The surface covered by this antibody Fv was built mostly from loops, with a few neighbouring strand residues, on a blue (type 1) copper domain-containing protein from Myxococcota. It mixed phenylalanine and histidine rings with glycines, prolines and acidic side chains. All structures and outcomes here were model predictions, and experiments might show different effects on binding.

Target sequence: MRLPLALSVLLATTACGGDDGGGTAVDAPSSTVARVQCGGATIAGTVTAPGFAFTPMATTISVGQVVQFMMPATHNAISDEGLFTADFNATVCYRFDAARTYPFHCGPHGFTGTIVVQ

Starting binder: VH: EVQLVESGGGLVQPGGSLRLSCAASGYTFSDYTIHWVRQAPGKGLEWIGGIFPRNGRTIFSPKFKGRFTISADTSKNTAYLQMNSLRAEDTAVYYCARLREPMAFDYWGQGTLVTVSS VL: DIQMTQSPSSLSASVGDRVTITCRASSSSPYNYLHWYQQKPGKAPKLLIYSTSSLQSGVPSRFSGSRSGTDFTLTISSLQPEDFATYYCQQGYDYRTGYTFGQGTKVEIK

Structure prediction before any mutation:
């Protein structure tokens, strides 16, 4: 069990911080979450919200793996720590590079979920 | 059937405080957000904020954040609106309402009148 | 935040008339999260239409809703005596800055 945490939401793209989002260029910062293209990624878990809950409520992955968020028109997913978002009606993917739990919630409805990275 | 019943309204002096209650029945209280909406005499509707009872997560109109707080007690199926530093312009009927997908208020209580006057 | 402007502010109509109420949003959204409520004097609001055009359970089919751009419309195809009320629209997508209601449209029976 290893929980080295390093804070840097901006590590991946200080020069490229706009629409190009985080790629795989981030060096070993233990707290980094990076936006990646869903196409061509190996998806380790998929989060949906068919009702007033995330499905699954907890998604367990290994360090460096990718989670796909597939949000309906009625729900979004917002990281409690501001590290990732998935808007209404969006399909987006994030790579999680640190071993820890990442909580998130639906903005308007408040129900919660987690990405558990180990 | 779903029922929401507000109570705790009344006459209060400017600068005073009042706590309103919203007793819910006919559905699983912890599964839906409960919101407060007010209506000044002869005026339109104004959203105050809401709570997800299962985890206590709140959202607020920026106008009311700081003076008003919202809480819930799942053992009593009741939501609360705590109003502090009341002013004459806070005179209104206060409703509680349940939020459904997609962010519409499907059930309302009958309202409770709060009058702020010297 | 999103401002919702209703028109007209009031109207008088006869039983059987077609009534149209418009709600204009101050900015565009890709979402149809606009809802309509009916409120009678001394009563709480009642949800009529959600998501622009979906009828709430128990609401008569003479009520309908539609959208064109930033304009949302509530239509009563044949006004009945029980439809005398004030009608409000409400946007549901900008929850961070506030769910906002239109100022209301009072419908009076001639």
């Amino acid at each position: 069990m290893r929980l080295p945490l390093a804070l840097s939401v901006l590590l991946a793209t200080t020069a490229c911080g706009g629409d190009d989002g985080g790629g795989t260029a981030v060096d070993a910062p233990s707290s980094t979450v990076a936006r990646v293209q869903c196409g061509g990624a190996t998806i380790a878990g998929t989060v949906t919200a068919p009702g007033f809950a995330f499905t699954p409520m907890a998604t367990t992955i290994s360090v460096g793996q990718v989670v796909q968020f597939m949000m309906p028109a009625t729900h979004n997913a917002i990281s409690d720590e501001g590290l990732f978002t998935a808007d209404f009606n969006a399909t987006v993917c994030y790579r999680f590079d640190a071993a820890r739990t990442y909580p998130f919630h639906c903005g308007p409805h408040g129900f919660t979920g987690t990405i558990v990275v180990q | 059937e779903v029922q929401l019943v507000e109570s705790g309204g009344g006459l209060v002096q400017p600068g005073g405080s009042l706590r309103l209650s919203c007793a819910a029945s006919g559905y699983t209280f912890s599964d839906y957000t409960i919101h407060w909406v007010r209506q000044a005499p002869g005026k339109g509707l104004e959203w105050i904020g809401g709570i997800f009872p299962r985890n206590g997560r709140t959202i607020f109109s920026p106008k009311f954040k700081g003076r008003f707080t919202i809480s819930a007690d799942t053992s009593k199926n009741t939501a609360y609106l705590q109003m502090n530093s009341l002013r004459a312009e806070d005179t209104a009927v206060y409703y509680c309402a349940r939020l459904r997908e997609p962010m519409a208020f499907d059930y309302w209580g009958q309202g409770t009148l709060v009058t702020v006057s010297s | 935040d999103i401002q919702m402007t209703q028109s007209p502010s009031s109207l008088s109509a006869s039983v059987g008339d077609r009534v149209t109420i418009t709600c204009r949003a101050s900015s565009s959204s890709p979402y149809n999260y606009l809802h309509w409520y009916q409120q009678k004097p001394g009563k709480a609001p009642k949800l009529l239409i959600y998501s622009t055009s979906s009828l709430q359970s128990g609401v008569p089919s003479r009520f309908s809703g539609s959208r064109s751009g930033t304009d949302f419309t509530l239509t009563i195809s044949s006004l009945q005596p029980e439809d005398f009320a004030t009608y409000y629209c409400q946007q549901g997508y900008d929850y961070r800055t506030g769910y906002t209601f239109g100022q209301g449209t009072k419908v009076e029976i001639k």

The prefixes H: and L: mark the binder's heavy and light chains, and unprefixed residues belong to the target. Numbering is sequential along each chain.

At the start, CDR-H2 faced Asp80, His105 and the stretch from His109 to Phe111. CDR-H3 reached Phe52, Thr74, His75, Pro108 and His109, while light-chain tyrosines met Ala73, Asn76 and Phe88. Each variant was made from the running best and compared with it, and its changes were kept only if it ranked higher.

The variant with H:N55T and H:L99V ranked lower than the starting design. In CDR-H2, H:Asn55 had hydrogen-bonded to the Gly110 backbone, and in CDR-H3, H:Leu99 had rested against His109. The variant could not be placed reliably on the target, so its contacts offered no explanation.

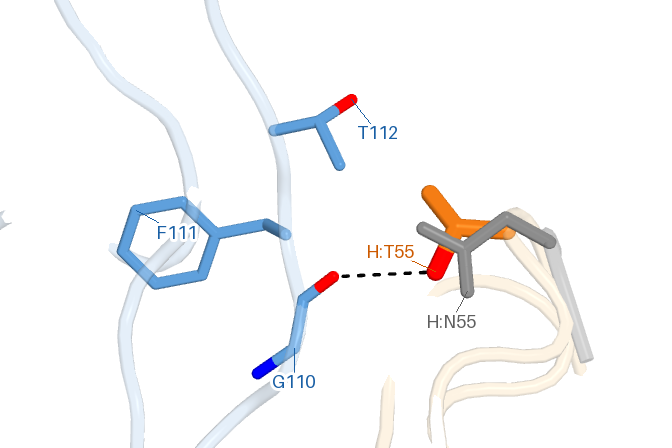
H:N55T is shown near Gly110, Phe111 and Thr112, with the old side chain gray, the new one orange and target residues blue. Here and below, any dashes link polar atoms that lie close in one sampled model; only those that persist from model to model count as bonds in the text.

H:R100E, made alone in CDR-H3, ranked higher and became the running best. The arginine had only grazed Phe52 and His109. The glutamate lay against Phe52, and its backbone formed a hydrogen bond with His109. Since that bond used the main chain, the benefit may have come from better seating of the loop rather than from the reversed charge itself.

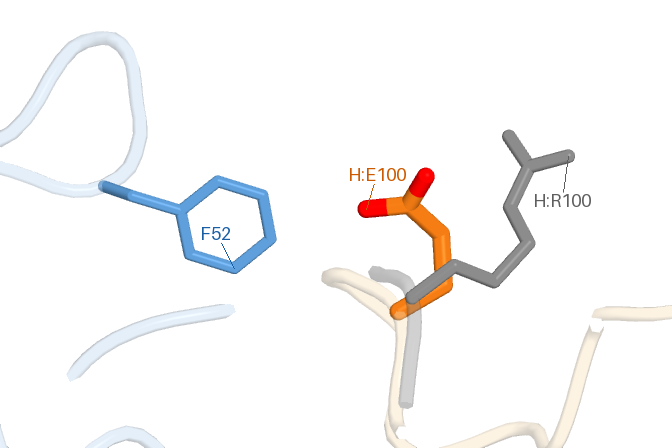
H:R100E is shown beside Phe52.

Combining H:N55F with H:R57Y gave a lower rank. H:Arg57 had formed a salt bridge with Asp80 and a hydrogen bond with His105. In a different pose, H:Tyr57 bonded to Asn76 and touched Ile78, Gly107 and Pro108, while H:Phe55 left Gly110 for Asp80 and His105. The new ring contacts apparently could not replace the original polar pairings.

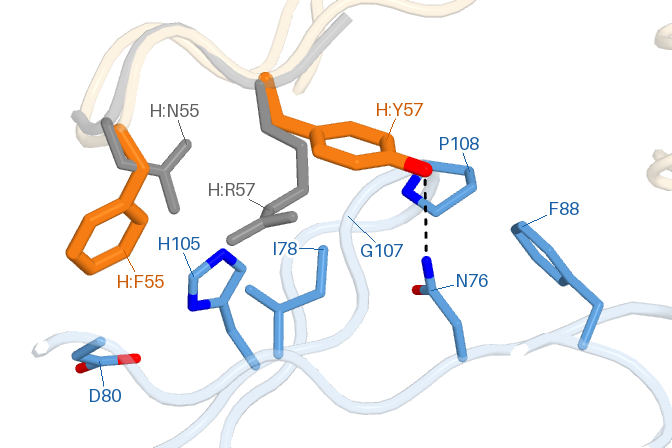
H:R57Y and H:N55F appear with Asn76, Ile78, Asp80, Phe88, His105, Gly107 and Pro108, the old binder overlaid on the new pose.

H:R54Q with L:Y33H ranked higher, and both were carried forward. Neither residue at H:54 made lasting contact with the target. In CDR-L1, histidine preserved the tyrosine's packing and backbone hydrogen bond at Ala73, and elsewhere H:Met103 gained contact with Thr74. These small differences did not clearly explain the gain.

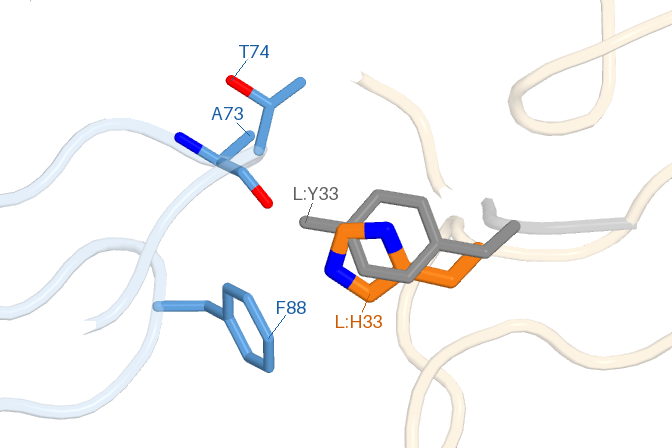
L:Y33H is shown with Ala73, Thr74 and Phe88.

The pairing of H:F52L and L:P30I also ranked higher and was kept. In CDR-H2, leucine retained the phenylalanine's contacts with Gly110 and Phe111 but gave up His109. Position L:30 had no persistent contact either way. A smaller, flexible hydrophobic side chain may have fitted this patch better, though neither change was tested alone.

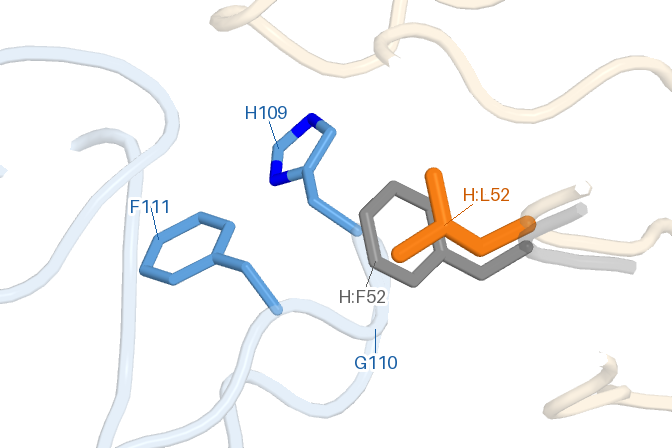
H:F52L is shown with His109, Gly110 and Phe111.

H:N55T, this time with L:Y93I, ranked lower. Threonine only brushed Gly110 and Thr112, without asparagine's bond to the backbone. In CDR-L3, isoleucine still touched Phe88 but lacked the hydroxyl with which L:Tyr93 had bonded to Asp87. L:His33 also lost contact with Phe88, leaving several possible causes.

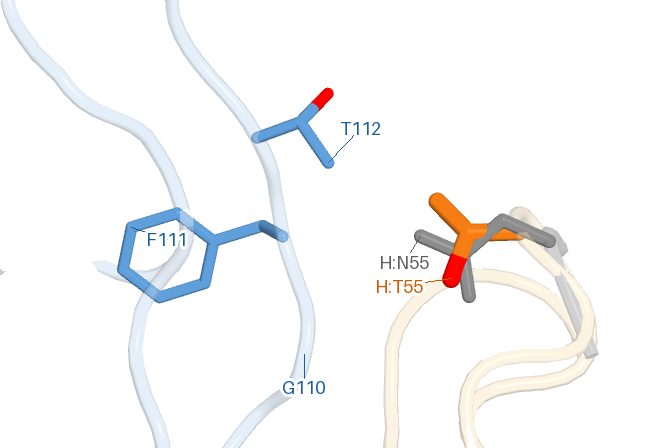
H:N55T appears beside Gly110, Phe111 and Thr112.

Making L:Y93V and L:Y95H together produced a far lower rank. Valine lost the Asp87 bond and scarcely reached Phe88. L:Tyr95 had bonded to Asn76 and lain against Phe88, Gly107 and Pro108, whereas histidine touched only Ile78 and Gly107. Shortening both CDR-L3 side chains probably left Phe88 poorly covered.

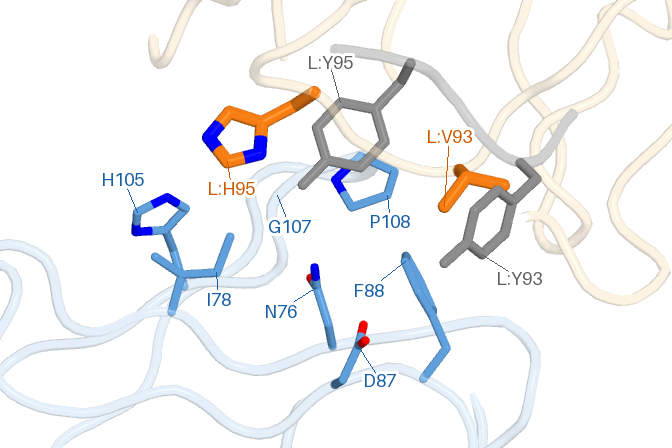
L:Y95H and L:Y93V are shown with Asn76, Ile78, Asp87, Phe88, His105, Gly107 and Pro108.

H:L52P with L:Y31W ranked far lower. Proline kept Gly110 but lost Phe111, and H:Arg57 came away from Gly110. At L:31, tryptophan merely skimmed Asn89, as tyrosine had. Proline's short reach and constrained backbone were therefore the likelier source of the drop.

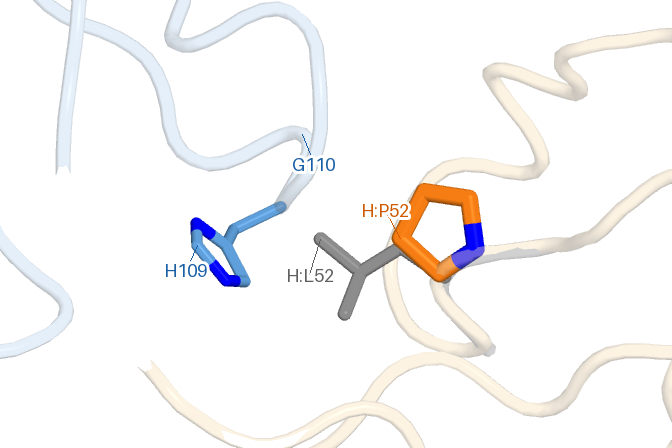
H:L52P is shown with His109 and Gly110, the old binder overlaid on the new pose.

The variant carrying H:L52G and L:Y31I fell far lower too. Glycine lost leucine's hold on Gly110 and Phe111, and isoleucine lost the faint Asn89 contact. The pose shifted, bringing new hydrogen bonds to Pro108 and Thr74 but costing contacts with Gly51, Phe88 and Gly110 elsewhere. The leucine side chain may have helped position the whole binder.

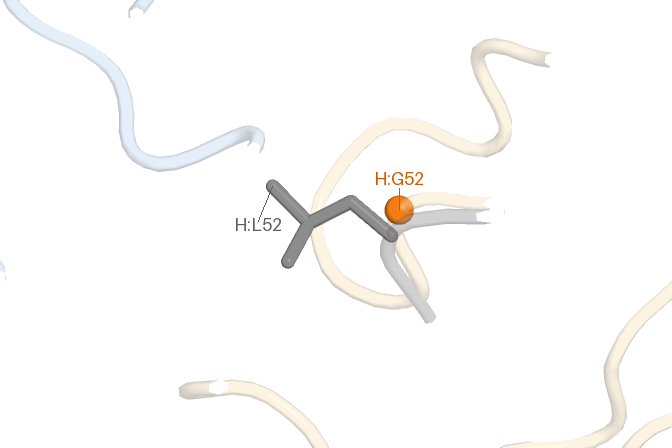
H:L52G is shown with the old binder overlaid on the new pose and no target residue near enough to draw.

H:P102S with L:Y93F left the rank about the same, so neither was kept. In CDR-H3, serine grazed Thr74 just as proline had. Phenylalanine stayed against Phe88 but could not bond to Asp87. That bond thus seemed dispensable when the aromatic ring remained, unless the serine was compensating.

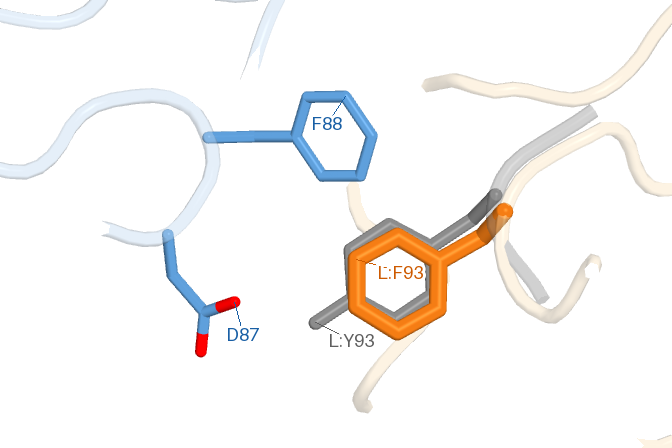
L:Y93F is shown with Asp87 and Phe88.

A lower rank followed H:Y32R with H:N55V. In CDR-H1, arginine maintained the tyrosine's contact with Phe52. Valine, having no polar group, lost the bond to the Gly110 backbone. H:Arg57 bonded there instead, and H:Leu99 and H:Glu100 gained packing, but these evidently did not offset the changes.

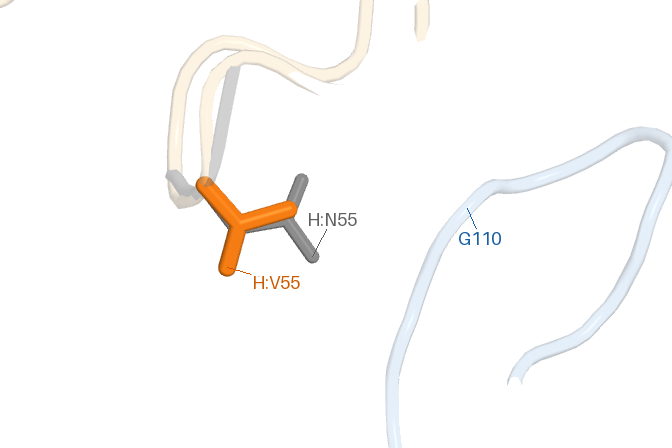
H:N55V appears near Gly110, with the old binder overlaid on the new pose.

H:E101V with L:Y93H ranked far lower. In CDR-H3, H:Glu101 had spanned Gly51, Phe52, Thr74 and His75, bonding to His75 and, through its backbone, to His109. The shorter valine touched only Ala73 and Thr74, while L:His93 left Asp87 and Phe88 for Ile78. The pose shifted and the H:Asn55 bond to Gly110 broke, so the disruption reached beyond both changed sites.

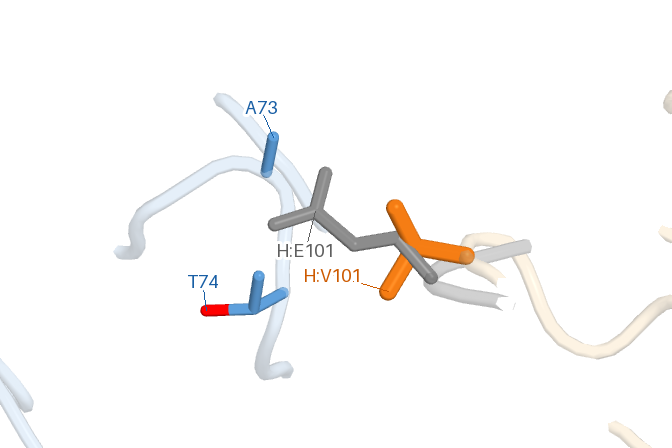
H:E101V is shown with Ala73 and Thr74, the old binder overlaid on the new pose.

Together, H:D31Y and H:R57K ranked far lower. Position H:31 was only marginally in touch with Phe52 before and after. Lysine kept the positive charge and the Gly110 contact, yet lost Asp80 and His105. The pose moved, pulling H:Leu52 and H:Asn55 off Gly110. Arginine's longer reach and flat guanidinium group probably mattered beyond charge alone.

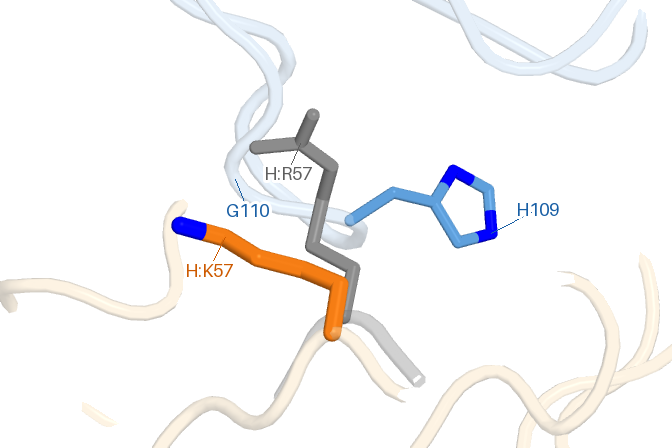
H:R57K is shown with His109 and Gly110, the old binder overlaid on the new pose.

With H:L52V and L:Y93F, the rank was again far lower. Valine, a carbon shorter than leucine, reached Gly110 but not Phe111, and H:Arg57 lost Gly110. L:Phe93 kept Phe88 without the Asp87 bond. Because L:Y93F had been tolerated in another pairing, valine was the more likely cause.

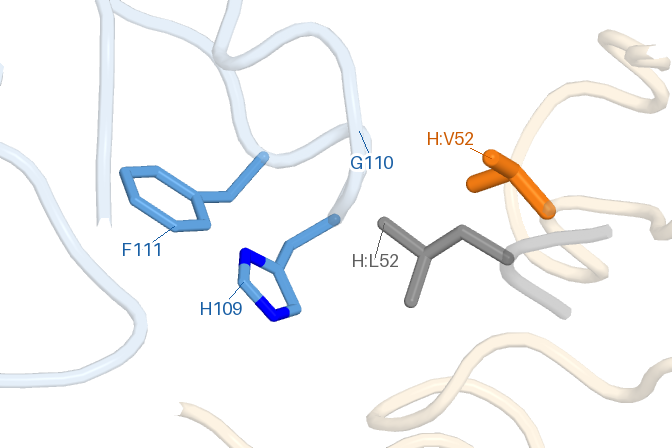
H:L52V appears with His109, Gly110 and Phe111.

H:E101Y combined with L:R96M ranked far lower. Tyrosine lay against Phe52 and Thr74 but lost Gly51 and the bonds to His75 and His109. In CDR-L3, methionine gave up only arginine's glancing contacts with Asn76 and Ile78. This suggested that a bulky ring was a poor substitute for the flexible, charged glutamate.

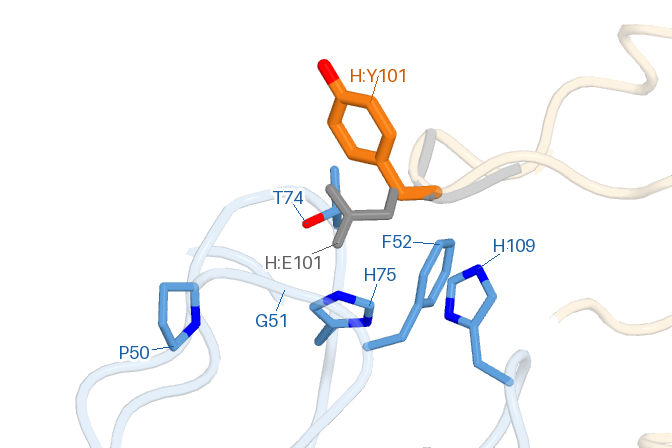
H:E101Y is shown with Pro50, Gly51, Phe52, Thr74, His75 and His109.

H:P102M with L:H33Y ranked higher and became the running best. Methionine settled against Ala73 and Thr74, where proline had hardly reached Thr74. The restored tyrosine kept the Ala73 backbone bond and Phe88 contact, adding packing against Ala73 and a bond to Asn89. H:Glu101 lost Gly51 and His75, so its His75 bond was apparently not essential. Fuller coverage around Ala73 may have outweighed that loss.

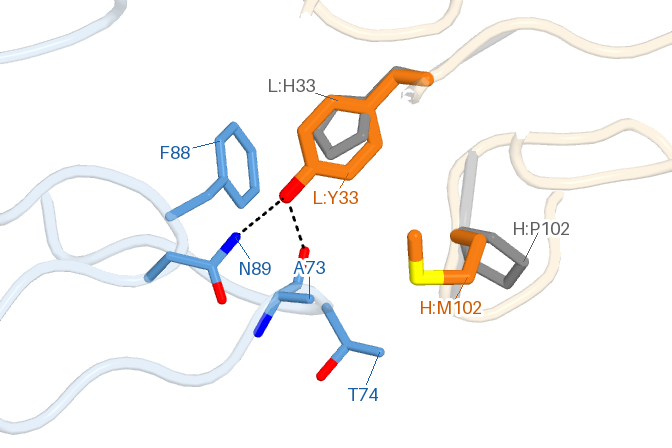
L:H33Y and H:P102M appear with Ala73, Thr74, Phe88 and Asn89, the old binder overlaid on the new pose.

That variant was the overall best, ranking far higher than the start with a confidently predicted interface. It carried H:F52L, H:R54Q, H:R100E, H:P102M and L:P30I, with L:33 back at tyrosine. Only H:R100E had been tested on its own.

Final binder: VH: EVQLVESGGGLVQPGGSLRLSCAASGYTFSDYTIHWVRQAPGKGLEWIGGILPQNGRTIFSPKFKGRFTISADTSKNTAYLQMNSLRAEDTAVYYCARLEEMMAFDYWGQGTLVTVSS VL: DIQMTQSPSSLSASVGDRVTITCRASSSSIYNYLHWYQQKPGKAPKLLIYSTSSLQSGVPSRFSGSRSGTDFTLTISSLQPEDFATYYCQQGYDYRTGYTFGQGTKVEIK

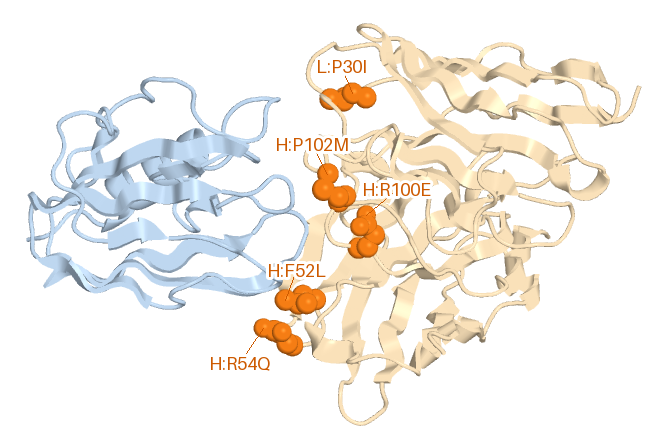
The whole final complex is shown with the target pale blue, the binder pale orange and side chains that differ from the start as orange spheres.

For this target, the predictions favored a CDR-H2 with leucine at H:52 reaching Phe111, asparagine at H:55 bonding to the Gly110 backbone, and arginine at H:57 spanning Asp80 and His105. In CDR-H3 they favored glutamates at H:100 and H:101, near His109, Phe52 and Thr74. The best design also laid methionine at H:102 over Ala73 and Thr74, and kept H:Met103, which was never varied, against Phe88, Pro108 and His109. On the light chain, the predictions favored aromatic rings: tyrosine or histidine at L:33 by Ala73, tyrosine or perhaps phenylalanine at L:93 on Phe88, and tyrosine at L:95 by Asn76 and Pro108.

Although the evidence came from paired changes, the predictions argued against shrinking H:52 below leucine, replacing H:Asn55 or H:Glu101, swapping H:Arg57 even for lysine, and shortening the CDR-L3 rings.